Engineer: What stands out on this target is a lysine at the start of its exposed strand, a positive charge sitting beside greasy residues. The target is a GNAT family N-acetyltransferase from Carnobacteriaceae, and the binder is a 74-residue minibinder. Here are the two sequences.

Target: MIFNASSDKIIGTIDLHHIDSNNRKAEIGYWIHSSYAGQNIISKAVKILCAYSFEVLELNKLTIFADVENIPSNKVALKTGFQLVGTKRQDIIMYDQYRDMNEYYLLKSDFLQ

Starting binder: MYIYIWALSEERLRFVIFNEEPTKEELKEVKRYFRKRFGSLVRLRGFVVYTDNGEPLFEDFEGFDEEDFEFYYF

The predicted pose of the binder on its target:
């Protein structure tokens, strides 16, 4: 989500949502400004979020959902060490069309290796 | 880069990524924007400094009111 265009310093955001303390898990979403795409910035930021989630929030598992056709989003998940669980067929509706979603996960033990 | 961590609700954090260190006024603008969309409980949780030559450093954000005491979980 882009807010207030007068702030030239903001280059992206990452959401950590559906935080479930009881089961020590959460979901990640991300966005980056197009002028910074392809410079590994979002991947570095995702790794920082993972470290924060595992070490400060004491979570155990993080999940990314990415539209199968969103190539950059899927590449970020793989580049940051997330593993594919599988494809959720017709998981969401966007623009009156069903979309297939890849589900990725990362465990704290996998991250610390 | 500089990453500021906002609590938007009990189940949602937002990490805002800056290419330069934001000013206090810029952070107030971000807070105002999030409170408009997510409500009055929006608060700054903390921040991370990351440089190409160093490891990330998590730092507490001082000056919190009682609504911000959760920033001490770091």
């Amino acid at each position: 989500m882009i807010f207030n265009a007068s702030s030239d310093k903001i280059i992206g955001t990452i959401d950590l949502h559906h935080i479930d303390s009881n089961n020590r898990k959460a979901e990640i979403g991300y966005w980056i400004h197009s002028s910074y795409a392809g410079q590994n910035i979002i991947s570095k930021a995702v790794k920082i979020l993972c470290a924060y989630s595992f070490e400060v929030l004491e979570l155990n598992k993080l999940t990314i959902f990415a539209d199968v056709e969103n190539i950059p989003s899927n590449k970020v998940a793989l580049k940051t060490g997330f593993q594919l669980v599988g494809t959720k067929r017709q998981d969401i509706i966007m623009y009156d069309q069903y979309r297939d979603m890849n589900e990725y996960y990362l465990l704290k033990s996998d991250f610390l290796q | 880069m500089y990453i500021y961590i906002w609590a938007l609700s009990e189940e949602r954090l937002r990490f805002v990524i800056f290419n330069e260190e934001p000013t206090k006024e810029e952070l107030k603008e971000v807070k105002r924007y999030f409170r408009k969309r997510f409500g009055s409980l929006v608060r700054l949780r903390g921040f991370v400094v990351y440089t190409d030559n160093g490891e990330p450093l998590f730092e507490d954000f001082e000056g919190f009111d009682e609504e911000d005491f959760e920033f001490y979980y770091f």

How does the starting design treat that lysine?

Analyst: The lysine is the target's K9, and several binder residues surround it. E26, on the binder's first helix, forms a salt bridge with it. F18 and E20 pack against it, and the backbones of N19 and E21 hydrogen-bond to it. From there, binder strand 2 runs along the target strand, with backbone hydrogen bonds from E11, L13, F15, I17 and N19. Beyond the strand, F15, Y50 and F58 reach a greasy patch on the target's helices, around A45, I48, L49 and Y52. Both the structures and the effects on binding discussed here are calculated, and only experiments could confirm them.

Engineer: The first variant is E20R+T23E, two mutations in the loop after strand 2. How does it compare with the starting design as the baseline?

Analyst: The predicted effect is strongly negative, so the baseline stays. E20 packs on the target's K9, and T23 has only a marginal contact there. In the variant the binder is no longer placed reliably, so there are no new contacts to read. R20 would bring a positive charge close to a lysine, which may contribute, but T23E changes at the same time and the two can't be separated.

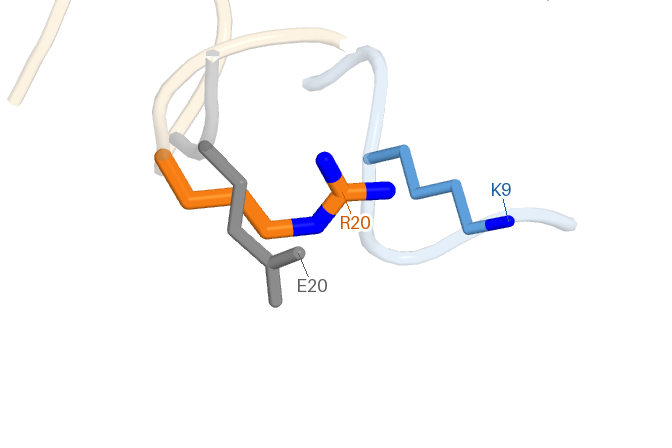
Close-up of E20R, with the old side chain in gray, the new one in orange and the target's K9 in blue. Dashes in these pictures mark polar contacts in a single prediction; the discussion ignores those that don't recur across predictions.

Engineer: Next is V16A, a single mutation in the middle of binder strand 2.

Analyst: V16A is a much poorer predicted binder, and the baseline is unchanged. V16 packs on the target's I10. With alanine there, the model gives no dependable placement of the binder. Alanine is smaller and offers less greasy surface to I10, a likely part of the reason. Since this is the only mutation, the loss belongs to position 16.

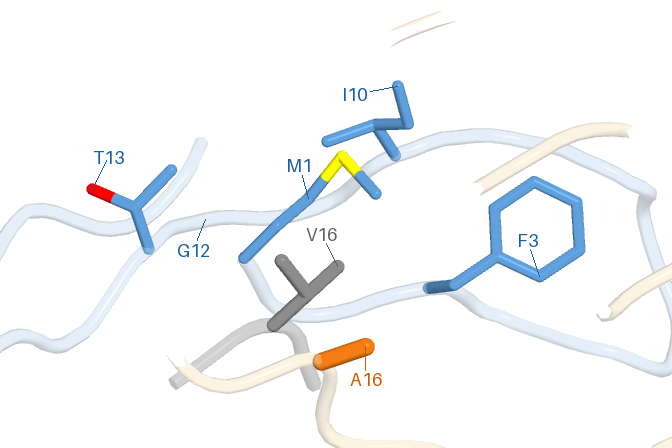
Close-up of V16A with the target's M1, F3, I10, G12 and T13.

Engineer: What about a different residue at that position, in V16P+Y50F? Y50 is on binder strand 3.

Analyst: Again the predicted effect is strongly negative, and the baseline holds. V16 starts out against I10, and Y50 against the target's K44 and I48. Neither new side chain can be placed with confidence. Proline has no backbone N-H and fits poorly in most strands, so V16P is a plausible culprit, though Y50F could also contribute.

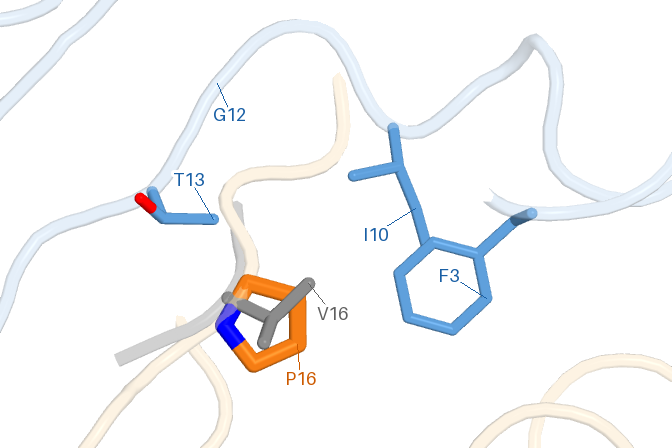
Close-up of V16P with the target's F3, I10, G12 and T13.

Engineer: Then M1F+E26R, which pairs the binder's first residue with the helix 1 residue facing K9.

Analyst: This one is a poorer predicted binder than the baseline, which is kept. M1 packs on the target's K44 and A45, while F1 packs on I41, K44 and I48, so that end still has greasy contact. At position 26, the salt bridge to K9 and the packing there give way to a hydrogen bond with the target's S7. E20 picks up a salt bridge with K9, but the backbone hydrogen bond from E21 disappears. Arginine has the same charge as K9, so E26R may be the costlier change, though the pair doesn't prove it.

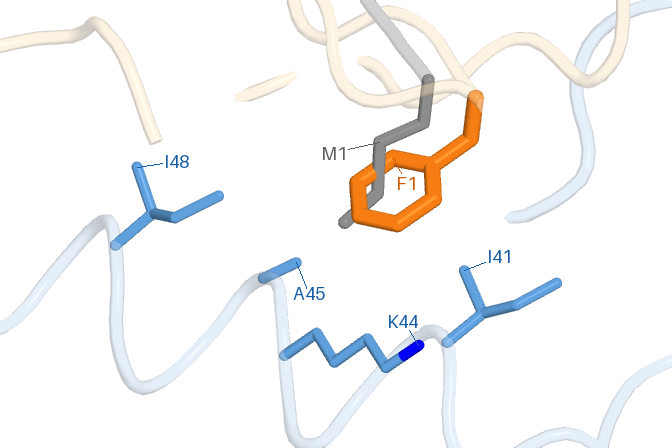
Close-up of M1F with the target's I41, K44, A45 and I48.

Engineer: How does E21D+Y50R do? That is one loop residue and one on strand 3.

Analyst: Much worse: the predicted effect is strongly negative, and the baseline doesn't move. E21 touches K9 through its backbone, and Y50 packs on K44 and I48. The variant has no trustworthy pose, so the fate of those contacts is unknown. Y50R puts a positive charge where an aromatic ring lay beside the target's K44, which may be unfavorable. E21D keeps the negative charge, but its share of the loss can't be ruled out.

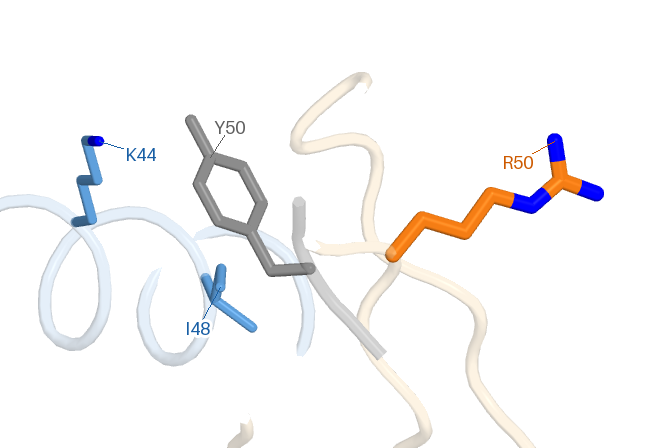
Close-up of Y50R with the target's K44 and I48.

Engineer: N19V+E20Y changes two neighbors in the loop after strand 2. What happens there?

Analyst: The variant is predicted to bind less well, so the baseline remains. N19 has a backbone hydrogen bond with K9, packing on K9 and I11, and a hydrogen bond to the target's Y36. V19 keeps only greasy contact, with I11 and Y36. Y20 still packs on K9 and adds a hydrogen bond to it. Farther away, P56 loses its packing on I48. Valine's side chain can't hydrogen-bond, which may explain part of the drop, but the two mutations aren't tested apart.

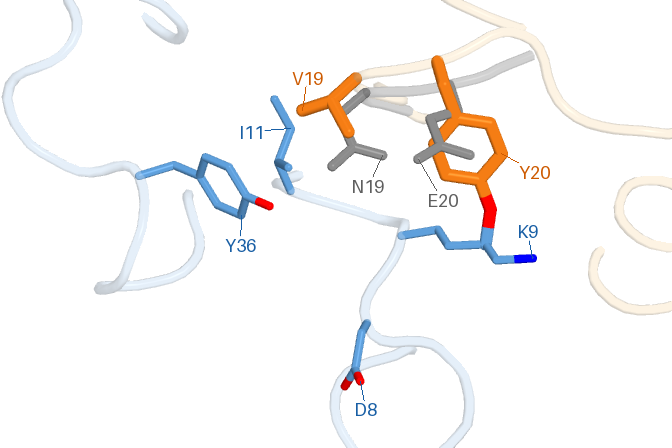
Close-up of N19V and E20Y with the target's D8, K9, I11 and Y36.

Engineer: E21W+Y33F returns to position 21 and adds a mutation on helix 1.

Analyst: The predicted effect is strongly negative, and the baseline stands. E21's contact is the backbone hydrogen bond to K9, and Y33 packs on the target's F3. Neither can be traced in the variant, because its pose is unreliable. Y33F removes only a hydroxyl, while E21W swaps a charged side chain for a large aromatic one. The contacts don't say which matters.

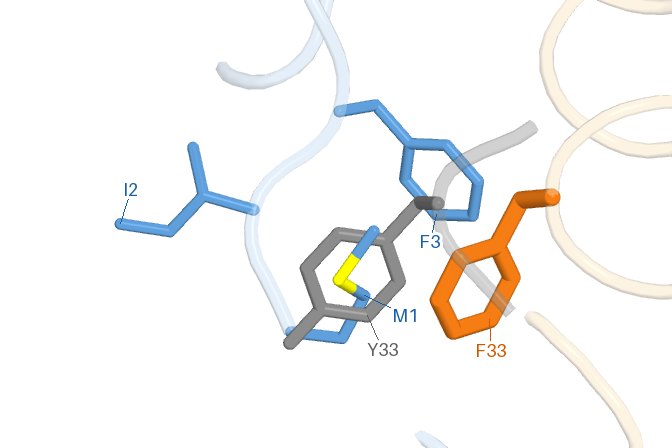
Close-up of Y33F with the target's M1, I2 and F3.

Engineer: And F18Y, alone, near the end of strand 2?

Analyst: F18Y is a better predicted binder, and it becomes the new baseline. The listed contacts don't change: both F18 and Y18 pack on K9 and I10. The contacts therefore don't explain the gain. One possible reason is that tyrosine keeps the aromatic ring for I10 while its hydroxyl adds polarity beside a charged lysine.

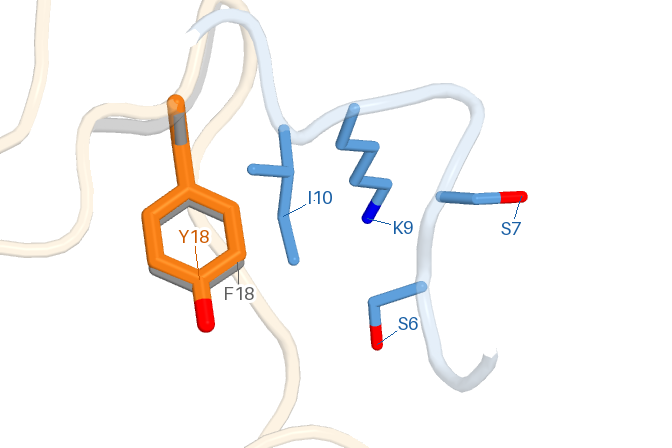
Close-up of F18Y with the target's S6, S7, K9 and I10.

Engineer: With Y18 in the baseline, consider F15Q, in the middle of strand 2.

Analyst: It is a poorer predicted binder, so the Y18 design remains the baseline. The backbone hydrogen bond with the target's I14 survives. F15 packs on I14, L49 and Y52. Q15 loses Y52, though it touches A45 and its side chain hydrogen-bonds to A45's backbone. The surroundings shift as well: F58 lets go of I48 and Y52, while M1, Y72 and F74 gain contacts with I41, Y52 and A51 respectively. A polar side chain probably suits this greasy patch less than an aromatic ring does.

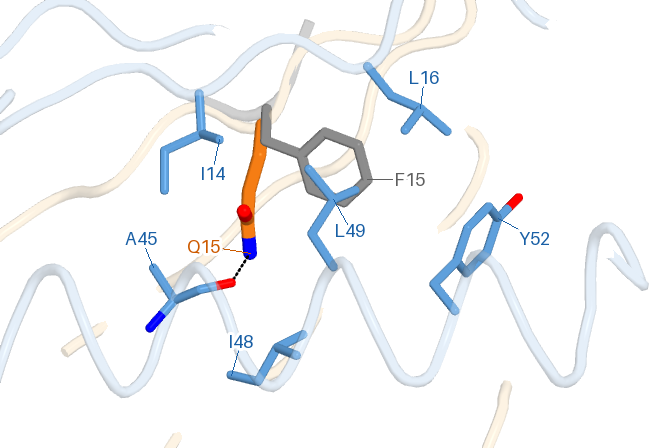
Close-up of F15Q with the target's I14, L16, A45, I48, L49 and Y52.

Engineer: E26D keeps the charge at position 26 but shortens the side chain. Does that matter?

Analyst: By the prediction it does: the effect is negative, and the baseline is retained. D26 still forms the salt bridge with K9, but it no longer packs on it, and instead packs on and hydrogen-bonds to the target's S6. V48 and F58 both lose I48, while F74 gains Y52. Aspartate's shorter reach may explain the lost packing on K9. Charge alone, then, doesn't preserve what glutamate offers here.

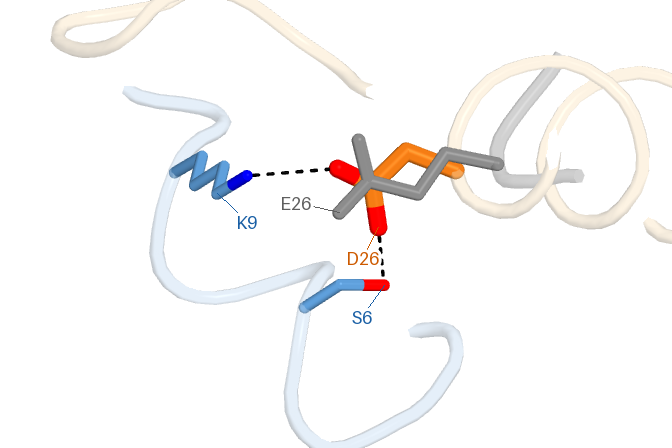
Close-up of E26D with the target's S6 and K9.

Engineer: Now E11Y+F15N, one mutation just before strand 2 and one within it.

Analyst: This variant is also predicted to be the weaker binder, and the baseline is unchanged. Y11 keeps the backbone hydrogen bonds with the target's H18 and I19. N15 keeps its backbone bond with I14 and adds one from its side chain to I14's backbone, but its packing on L49 and Y52 is gone. I17 trades A45 for T13, and F58 loses I48 and Y52. R45 gains a hydrogen bond to Y52, and F74 gains packing on I48. As with F15Q, a polar residue replaces the ring, which fits the drop, though E11Y may also play a part.

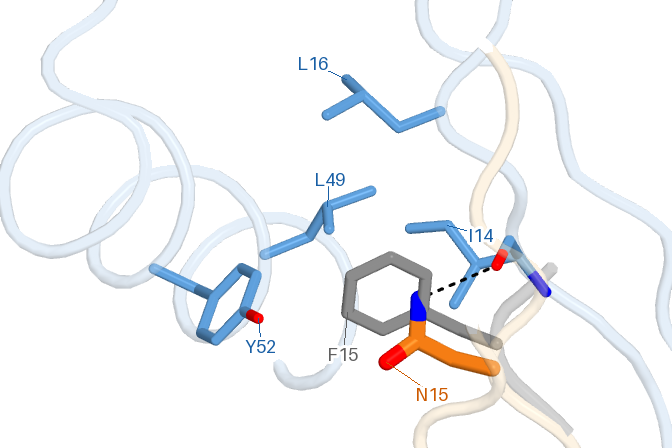
Close-up of F15N with the target's I14, L16, L49 and Y52.

Engineer: What does E11T+F47R do? Position 47 is on strand 3.

Analyst: The pair makes a better predicted binder, and both mutations enter the baseline. T11 keeps the backbone hydrogen bonds with H18 and I19 and also packs on I19. Position 47 has no steady contact with the target, either as phenylalanine or as arginine. Nearby, R45 gains a hydrogen bond to Y52 and F58 reaches V56, while V48 and Y50 lose I48. Uncharged threonine may sit more comfortably than glutamate beside greasy I19, but the gain belongs to the pair, since neither mutation is tested alone.

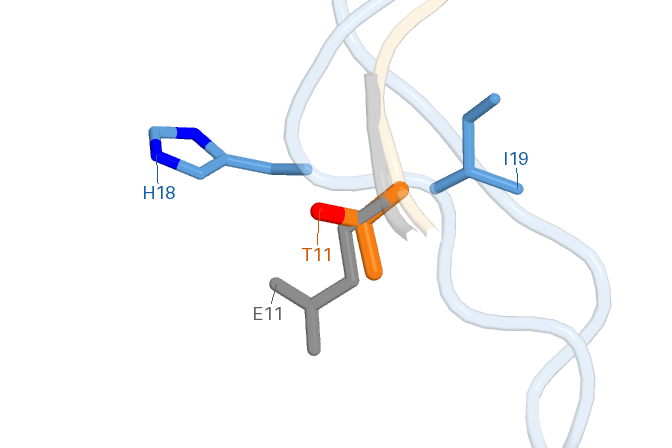
Close-up of E11T with the target's H18 and I19.

Engineer: From that baseline, how does R14F+E21S compare?

Analyst: It is predicted to bind about as well, so the baseline isn't replaced. R14 has a salt bridge with the target's D15 and packs on T13 and D15. F14 keeps the packing but can't form the salt bridge. S21 keeps the backbone hydrogen bond to K9, and R45 loses its bond to Y52. R12 also has a salt bridge with D15 in the baseline, which may soften the loss of R14's charge.

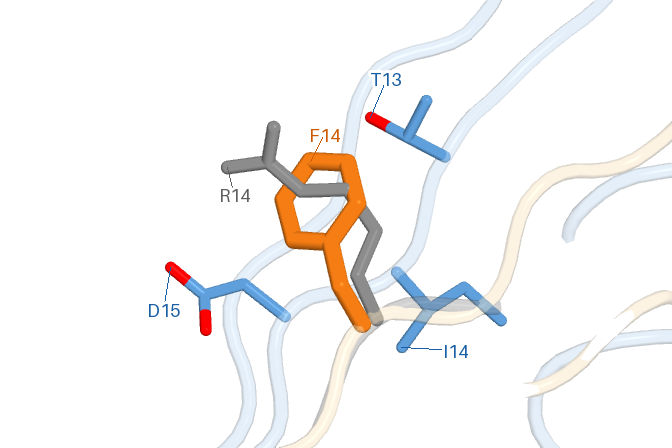
Close-up of R14F with the target's T13, I14 and D15.

Engineer: I17L is a single mutation on strand 2, from one greasy residue to another.

Analyst: The predicted effect is neutral, and the baseline stays. L17 reproduces every contact of I17: backbone hydrogen bonds with I11 and G12, and packing on I11, G12, I14 and A45. The two side chains are alike in size and greasiness, which fits the level result.

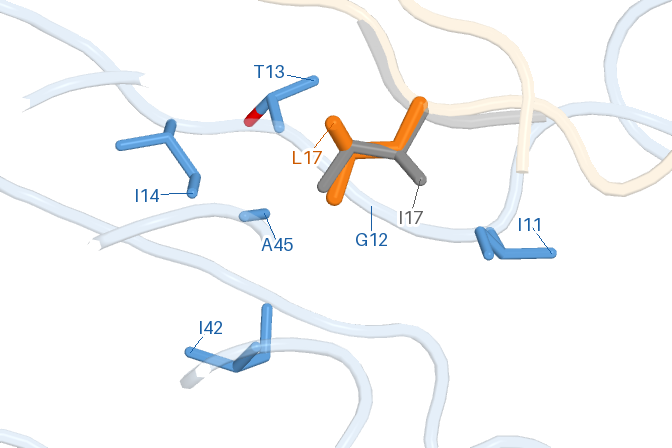
Close-up of I17L with the target's I11, G12, T13, I14, I42 and A45.

Engineer: And E21M, by itself?

Analyst: There is no meaningful predicted change, so the baseline carries on. M21 keeps the backbone hydrogen bond to K9, a contact that doesn't depend directly on the side chain. On helix 1, V30, Y33 and F34 all lose their packing on F3, yet the prediction stays level. The contacts don't explain why that loss costs so little.

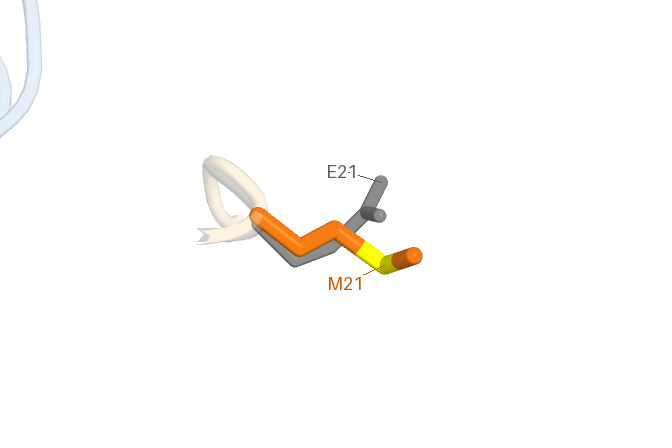
Close-up of E21M, where no target residue is close enough to be drawn.

Engineer: R12H+I17L brings L17 back alongside a mutation at the residue facing D15.

Analyst: This variant comes out roughly even with the baseline, which is kept. R12 forms a salt bridge with D15 and packs on H17. H12 has a hydrogen bond to D15 instead and packs on both residues. L17 keeps its backbone bonds but loses I14 this time, and Y33 gains a hydrogen bond to the backbone of the target's I2. Histidine is still polar enough to partner D15, which may be why little changes.

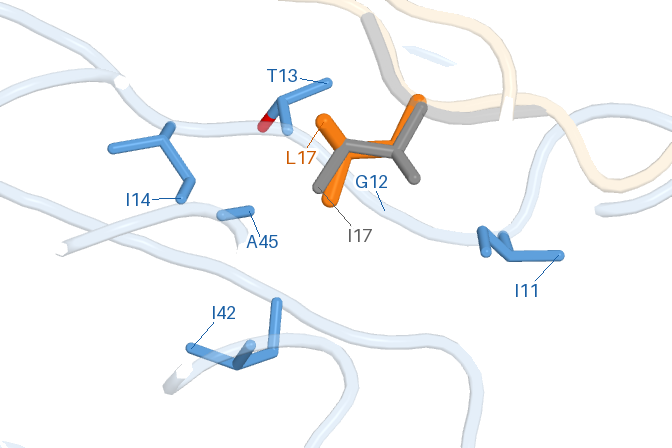
Close-up of I17L, from the variant that also carries R12H, with the target's I11, G12, T13, I14, I42 and A45.

Engineer: How about E20Q, which removes the charge at position 20?

Analyst: It is predicted to be on a par with the baseline, so E20 is retained. Q20 packs on K9 just as E20 does. Glutamine is close to glutamate in size, so the packing can survive without the charge.

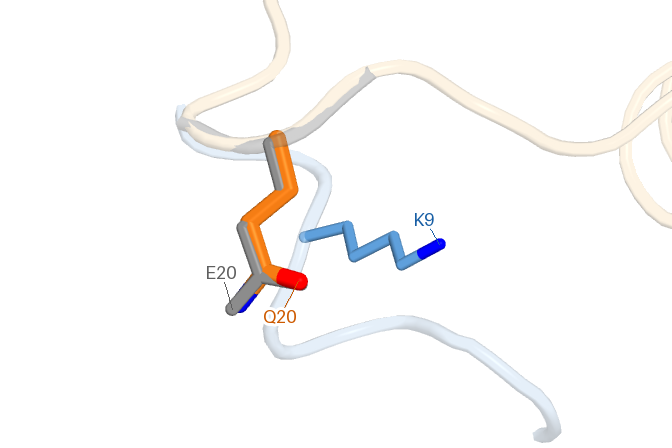
Close-up of E20Q with the target's K9.

Engineer: Which design stands as the best overall?

Analyst: It is the starting design with F18Y, E11T and F47R, and it is a far better predicted binder than the start.

Final binder: MYIYIWALSETRLRFVIYNEEPTKEELKEVKRYFRKRFGSLVRLRGRVVYTDNGEPLFEDFEGFDEEDFEFYYF

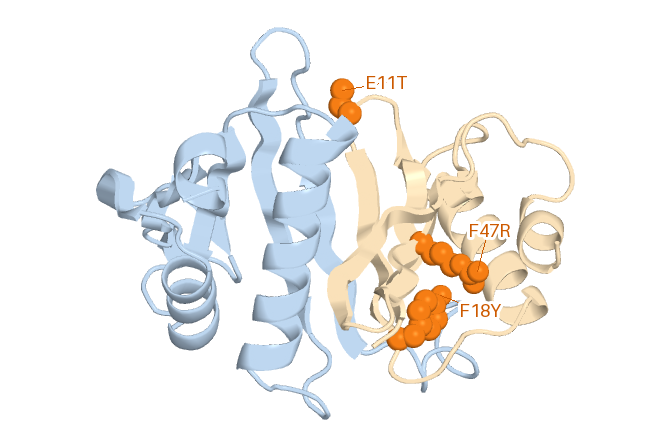
The whole final complex, with the target in pale blue, the binder in pale orange and the side chains that differ from the start as orange spheres.

Engineer: So what does this target want from a binder?

Analyst: The predictions favor a strand laid along the target's own, from K9 to I19, held by backbone hydrogen bonds and with suitable side chains on each face. Position 16 needs greasy bulk against I10: alanine alone is strongly unfavorable, and proline fares as badly in a pair. Position 15 favors an aromatic ring over I14, L49 and Y52, since glutamine is worse alone and asparagine is worse alongside E11Y. Position 17 accepts isoleucine or leucine.

Around K9, the predictions favor glutamate at 26, with both its charge and its length. Aspartate is worse, and so is arginine, though that one is paired with M1F. Tyrosine at 18 is preferred to phenylalanine. Position 20 tolerates glutamine, while arginine and tyrosine appear only in losing pairs. At 21 the backbone makes the contact, and methionine is tolerated, as is serine alongside R14F; the poor results with aspartate and tryptophan come from pairs and remain unresolved.

Near D15, arginines at 12 and 14 offer matching charge, yet neither looks essential on its own, as the paired variants that replace one or the other stay level. Nobody has replaced both together. Threonine at 11 and arginine at 47 are favored as a pair. The main things to avoid are shrinking the residue over I10, putting polar groups in the patch around L49 and Y52, and, more tentatively, adding positive charge near K9 or K44.